Side-chain replacements in a minibinder for a TfoX domain protein

The target is a TfoX N-terminal domain-containing protein from Gammaproteobacteria.

Target sequence: MSQQLEGNLFSSVCNLTDAFSGIERRKFLGQPSLAANGNLFVLVTREGRIALHLKELDIDDRLNVPKASCLWKAGGHLMINWILVPEEFHTQEENLTDWLKLGYDYACARSLAGGGNSAAAT

Starting binder sequence: SEEETIEFLKELVKQWKEEREKNGGKDIGLIYTSKELKNMIAYYAKQGYISEKTKDELIALMN

All structures here are computed, so every effect on binding is a prediction rather than a measurement.

1. Problem: With the starting binder as the baseline, what does L12->M do in its first helix? Solution: The replacement is predicted to be harmless but brings no gain, so the baseline stays. Leucine only grazes target F28, whereas methionine rests against it. Meanwhile binder M40 loses contact with target M79, and the two changes may offset each other.

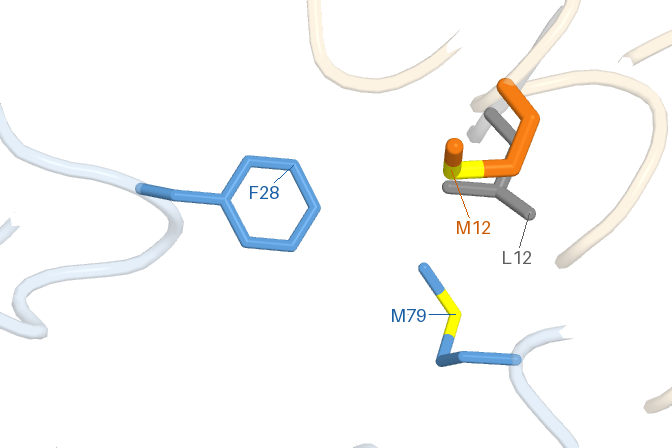
L12->M beside target F28 and M79, with the old side chain gray, the new one orange and target residues blue. Throughout, dashed lines are the polar contacts of just the one model drawn; a bond that most other predictions lack is treated as absent in the text.

2. Problem: How does I31->D, in the binder's loop, affect the interface? Solution: The modelled interface deteriorates sharply, and isoleucine stays. I31 lies against target F28, M79 and W82, and its backbone hydrogen-bonds to target H53 and W82. The mutant has no reliable pose, probably because burying a charge among these hydrophobic side chains is costly.

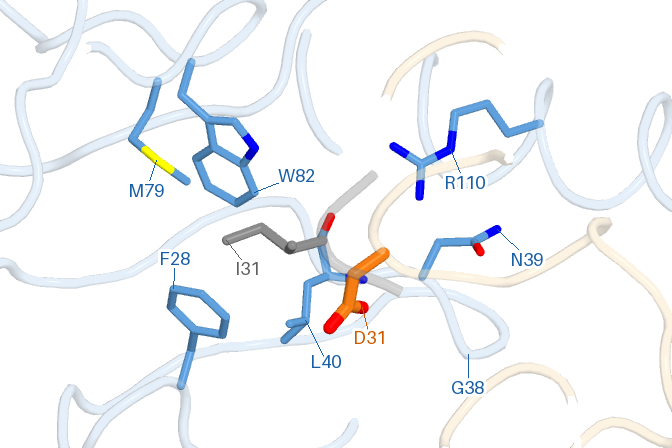
I31->D laid onto the baseline pose, with target residues including F28, M79 and W82.

3. Problem: What happens when F8->Y in the first helix accompanies T33->V in the loop? Solution: This mutant is predicted to bind far worse and is dropped. In the baseline, F8 contacts target H77 and M79, while T33 just reaches target R110. The mutant cannot be placed with confidence, and either the added hydroxyl at position 8 or the lost one at 33 could be responsible.

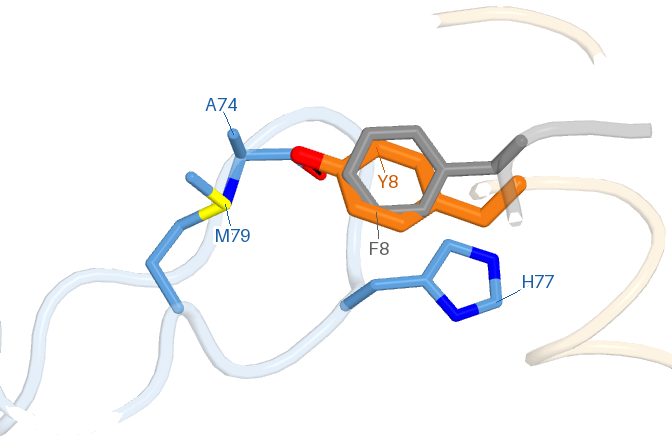
F8->Y near target A74, H77 and M79.

4. Problem: What comes of combining E4->D in the first helix with L30->Q in the loop? Solution: The modelled interface improves, and this mutant becomes the baseline. Before and after, position 4 only brushes target H77, and position 30 skims target G38 and L40. A salt bridge appears between binder E19 and target R26, but the contacts give no clear cause, and neither replacement can be credited alone.

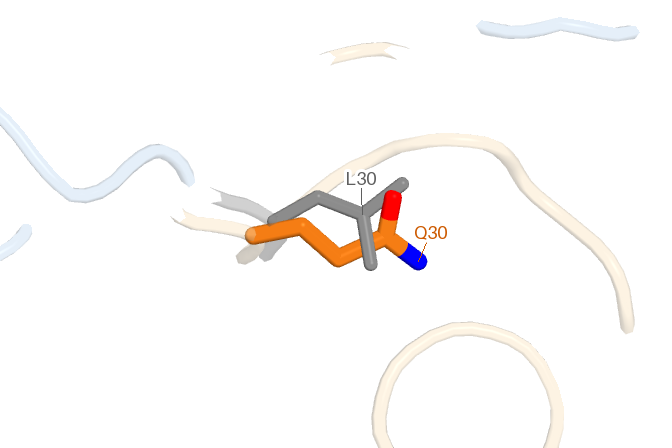
L30->Q, with no target residue close enough to be drawn.

5. Problem: What is the effect of E19->I in the first helix? Solution: The modelled interaction gets much stronger, making this the new baseline. The salt bridge to target R26 disappears, and isoleucine finds no steady partner. Binder I28 also loses its contact with target G38, and binder I31 its backbone hydrogen bonds to target H53 and W82. These losses do not explain the gain, though the salt bridge is evidently dispensable.

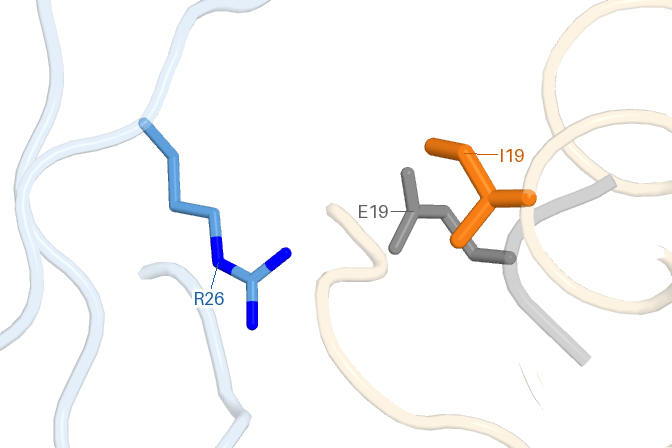
E19->I and target R26.

6. Problem: How does the binder fare with E36->R in its second helix? Solution: The replacement is predicted to be very harmful and is not kept. In the baseline, E36 forms a salt bridge with target R110, while the mutant has no dependable binding arrangement. Reversing the charge likely turns that attraction into repulsion.

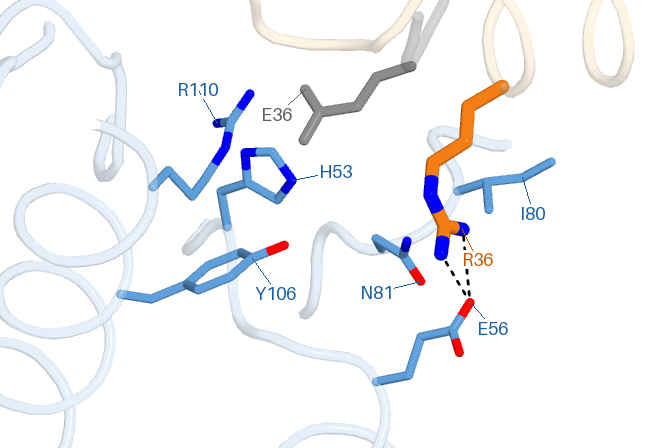
E36->R with target residues including H53, Y106 and R110.

7. Problem: What does F8->M change in the first helix? Solution: The mutant is predicted to bind worse, so F8 remains. Phenylalanine touches target H77 and M79, but methionine keeps only H77, and binder I31 loses target M79 too. A broad, rigid ring may hold this cluster together better than a flexible chain.

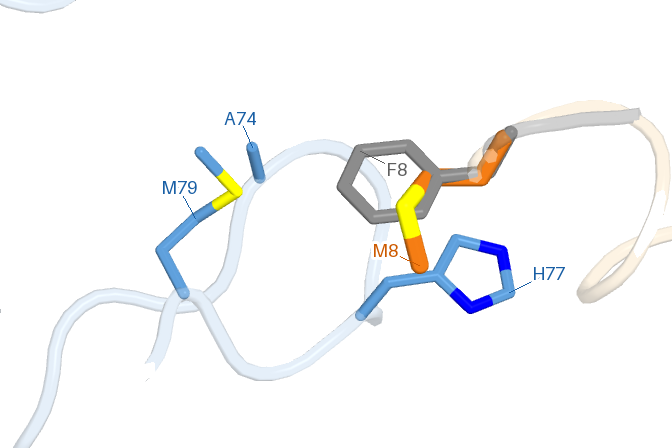
F8->M beside target A74, H77 and M79.

8. Problem: What follows from D4->P in the first helix together with Y32->F in the loop? Solution: The modelled interface deteriorates greatly, and both are discarded. D4 scarcely meets target H77, whereas Y32 sits against target H53, M79, I80 and W82 and hydrogen-bonds to the I80 backbone. No trustworthy pose emerges for the mutant. Losing the tyrosine hydroxyl is a plausible cause, but proline may also disturb the helix.

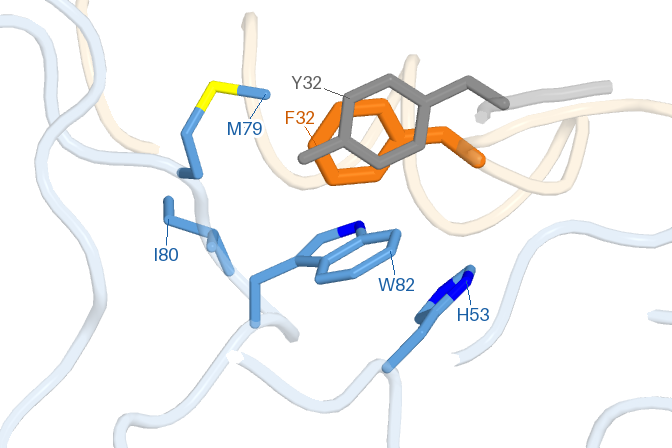
Y32->F with target H53, M79, I80 and W82.

9. Problem: What does M40->D do in the second helix? Solution: The modelled interaction gets far weaker, leaving the baseline unchanged. Methionine nestles against target M79 and I80, and with aspartate the binder's placement becomes uncertain. A short, charged side chain presumably cannot cover this nonpolar surface.

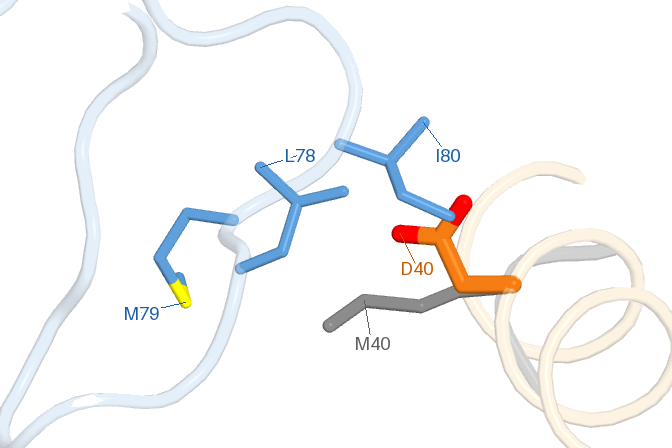
M40->D laid onto the baseline pose, near target L78, M79 and I80.

10. Problem: How does Q30->F in the loop compare with the baseline? Solution: It is predicted to be helpful and is carried forward. Q30 makes a backbone-to-backbone hydrogen bond with target L40, while F30 instead leans on target F28. Binder N23 gains a hydrogen bond to target R26, and binder I28 regains target G38. The meeting of two aromatic rings may drive the gain, aided by these other contacts.

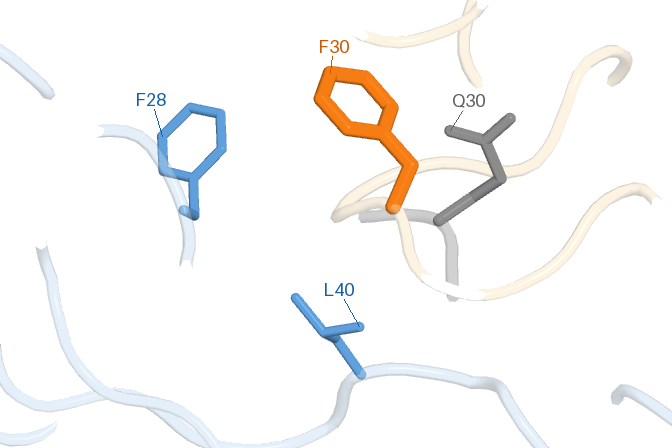
Q30->F beside target F28 and L40.

11. Problem: What results from F30->L in the loop plus Y44->R in the second helix? Solution: The mutant is predicted to bind much worse and is set aside. Leucine gives up target F28 and only grazes target G38 and L40, while arginine preserves tyrosine's hydrogen bond to the target L78 backbone. Binder Q15 gains target L29, but binder N23 loses target R26 and binder M40 loses target M79. Removing either aromatic ring could account for the decline.

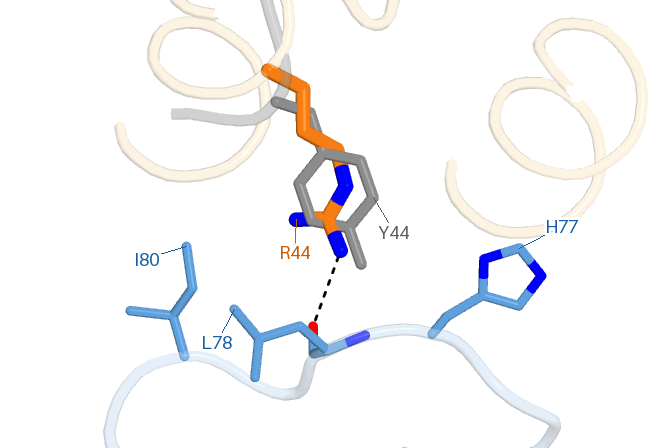
Y44->R near target H77, L78 and I80.

12. Problem: What happens with I31->M in the loop? Solution: The modelled interface deteriorates markedly, so I31 is retained. Methionine keeps isoleucine's contacts with target F28, W72, M79 and W82 and adds backbone hydrogen bonds to target H53 and W82, but the pose shifts. The binder's loop picks up target N39 and R110, while binder L12, N23 and I28 lose target F28, R26 and G38, respectively. The longer, unbranched side chain may fit only by displacing the binder.

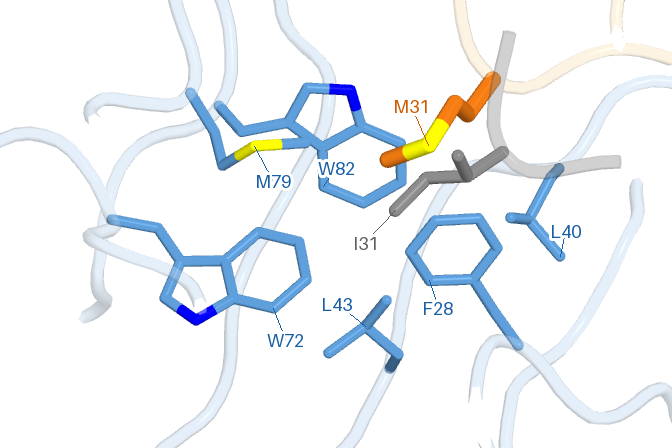
I31->M among target residues including F28, W72, M79 and W82.

13. Problem: How does F8->W in the first helix fare? Solution: The mutant is predicted to bind about as well, and the baseline keeps F8. Tryptophan retains target H77 and M79 and also reaches target F28, L29 and A74. There seems to be room for a larger ring, although the extra contacts bring no clear benefit.

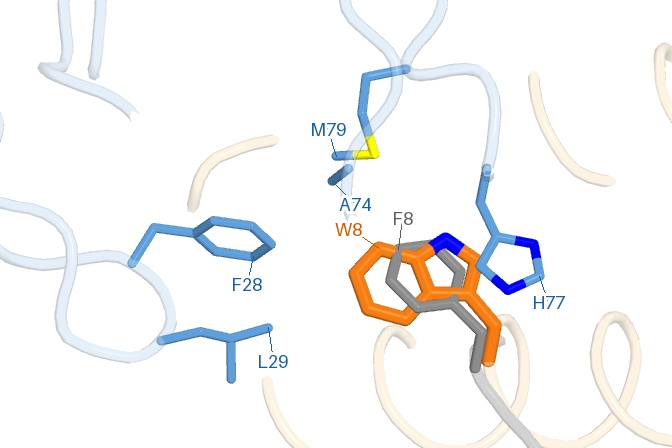
F8->W with target F28, L29, A74, H77 and M79.

14. Problem: What do the neighboring loop replacements I28->V and G29->E do together? Solution: They are predicted to be very harmful, and neither is adopted. Valine hardly reaches target G38, against which isoleucine rests. E29 keeps glycine's backbone hydrogen bond to target G38 and forms a salt bridge with target R26, which loses its bond to binder N23. New hydrogen bonds from binder I31 to target W82 and binder E36 to target H53 do not compensate. Looser packing or the loss of glycine's backbone freedom may be the cause.

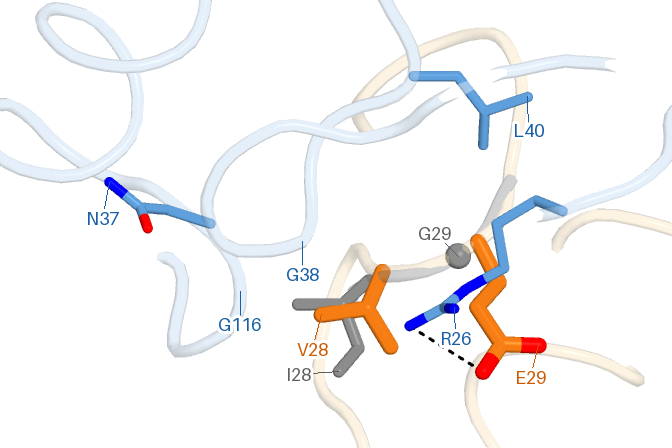
G29->E and I28->V with target residues including R26, N37 and G38.

15. Problem: What is the effect of F8->N in the first helix? Solution: The modelled interaction gets much weaker, and the baseline stands. Without the ring that covers target H77 and M79, the binder finds no convincing pose. Asparagine is probably too small and polar, consistent with a preference for a large hydrophobic ring here.

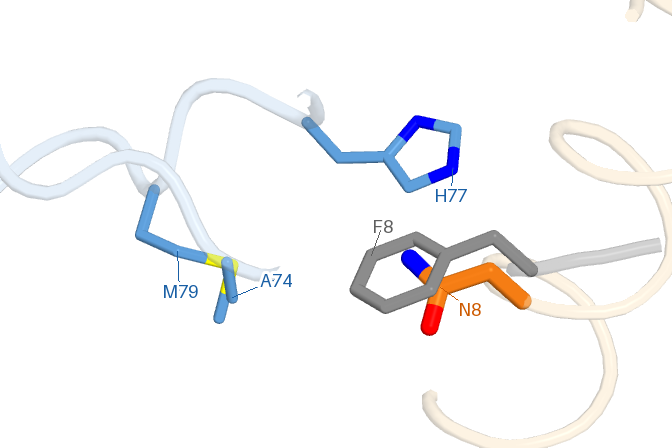
F8->N near target A74, H77 and M79.

16. Problem: What does N39->M do in the binder's second helix? Solution: It is predicted to be harmless, without an advantage, and is not carried forward. Both side chains make only glancing contact with target I80, which suggests that this position lies at the edge of the interface.

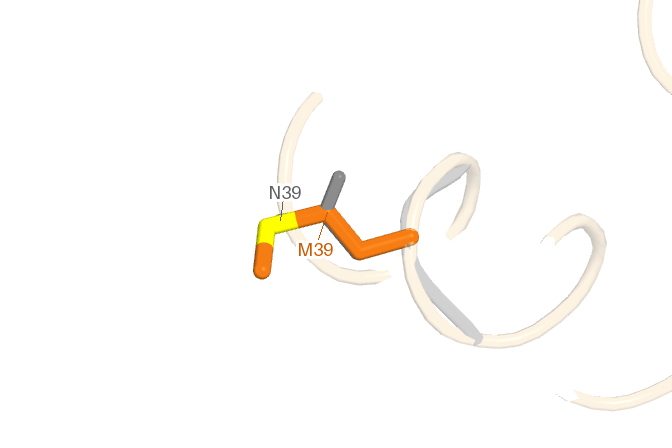
Binder N39->M, with no target residue near enough to be drawn.

17. Problem: How does the binder respond to I31->N in the loop with Y44->M in the second helix? Solution: It is predicted to bind far worse, so both are dropped. In the baseline, I31 meets target F28, W72, M79 and W82, and Y44 hydrogen-bonds to the target L78 backbone. The mutant cannot be positioned reliably. Asparagine brings a polar group to a hydrophobic patch and methionine lacks tyrosine's hydroxyl, so either could contribute.

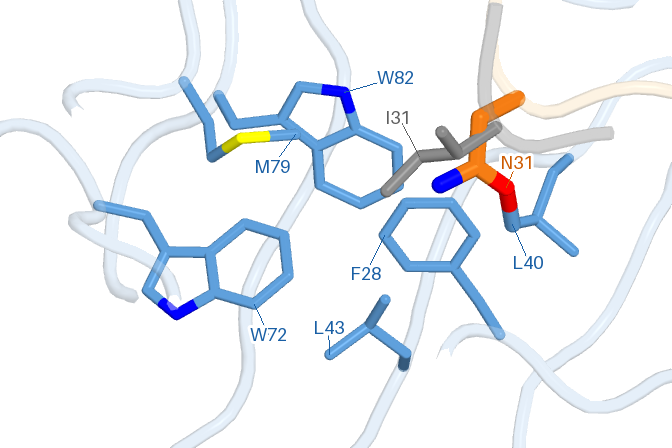
I31->N with target residues including F28, W72, M79 and W82.

18. Problem: What comes of I31->V in the loop? Solution: The modelled interaction is about unchanged, and isoleucine stays. Valine loses target W72 but keeps target F28, M79 and W82, adding a backbone hydrogen bond to W82. Binder F8 gains target A74, and binder Q15 gains target L29. Valine shares isoleucine's branching next to the backbone, which may be why it is tolerated where methionine is not.

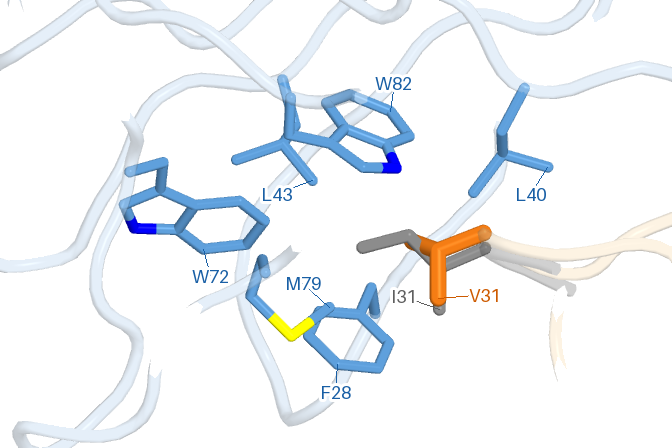
I31->V among target residues including F28, W72, M79 and W82.

19. Problem: How does I28->H in the loop affect the interface? Solution: The modelled interface deteriorates, and the replacement is not kept. Histidine still lies against target G38, but binder N23 loses its hydrogen bond to target R26. The polar ring may unsettle this corner of the interface.

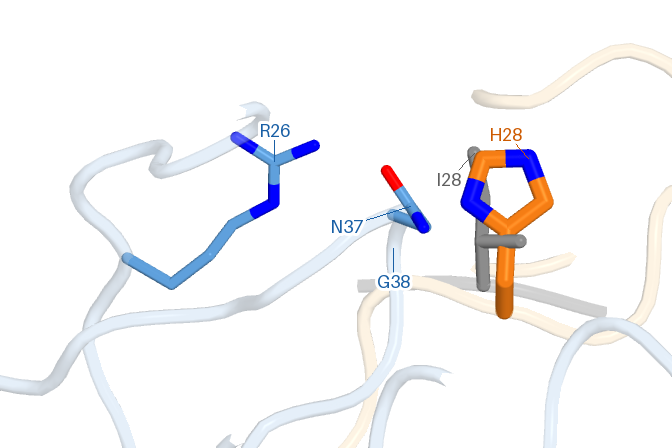
I28->H beside target R26, N37 and G38.

The best design overall is mutant 10, which carries E4->D, E19->I and L30->F, the last by way of glutamine. It is predicted to bind far better than the starting binder, and its interface is modelled with confidence.

Final binder sequence: SEEDTIEFLKELVKQWKEIREKNGGKDIGFIYTSKELKNMIAYYAKQGYISEKTKDELIALMN

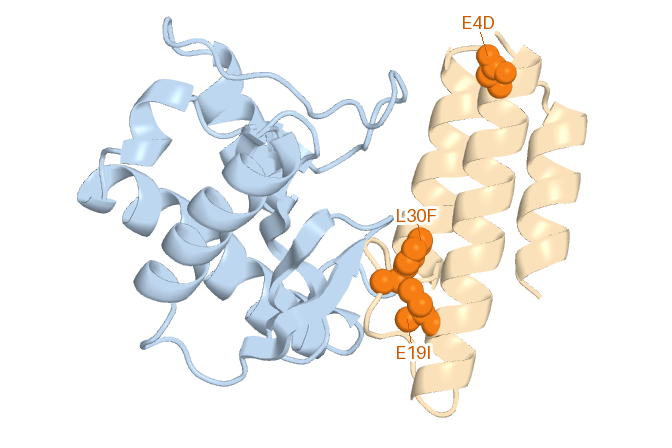
The whole final complex, with the target pale blue, the binder pale orange and side chains that differ from the start as orange spheres.

The predictions favor a binder that covers the hydrophobic surface around target F28, W72, M79, I80 and W82. That calls for isoleucine or valine at binder position 31, phenylalanine or tryptophan at 8, phenylalanine at 30 and a nonpolar side chain such as methionine at 40. Binder L12 and Y43 extend the packing, while Y32 and Y44 hydrogen-bond to the target backbone, although neither of those two is tested alone.

Around this core, the models favor keeping binder E36 opposite target R110, binder I28 and G29 against target G38, and binder N23 within reach of target R26. They also strongly prefer isoleucine to glutamate at binder position 19, for reasons the contacts leave open. They argue against small polar or charged residues at binder positions 8, 31 and 40, methionine at 8 or 31, histidine at 28 and a positive charge at 36. Extra contacts alone do not ensure better predicted binding, especially when the pose shifts to make them.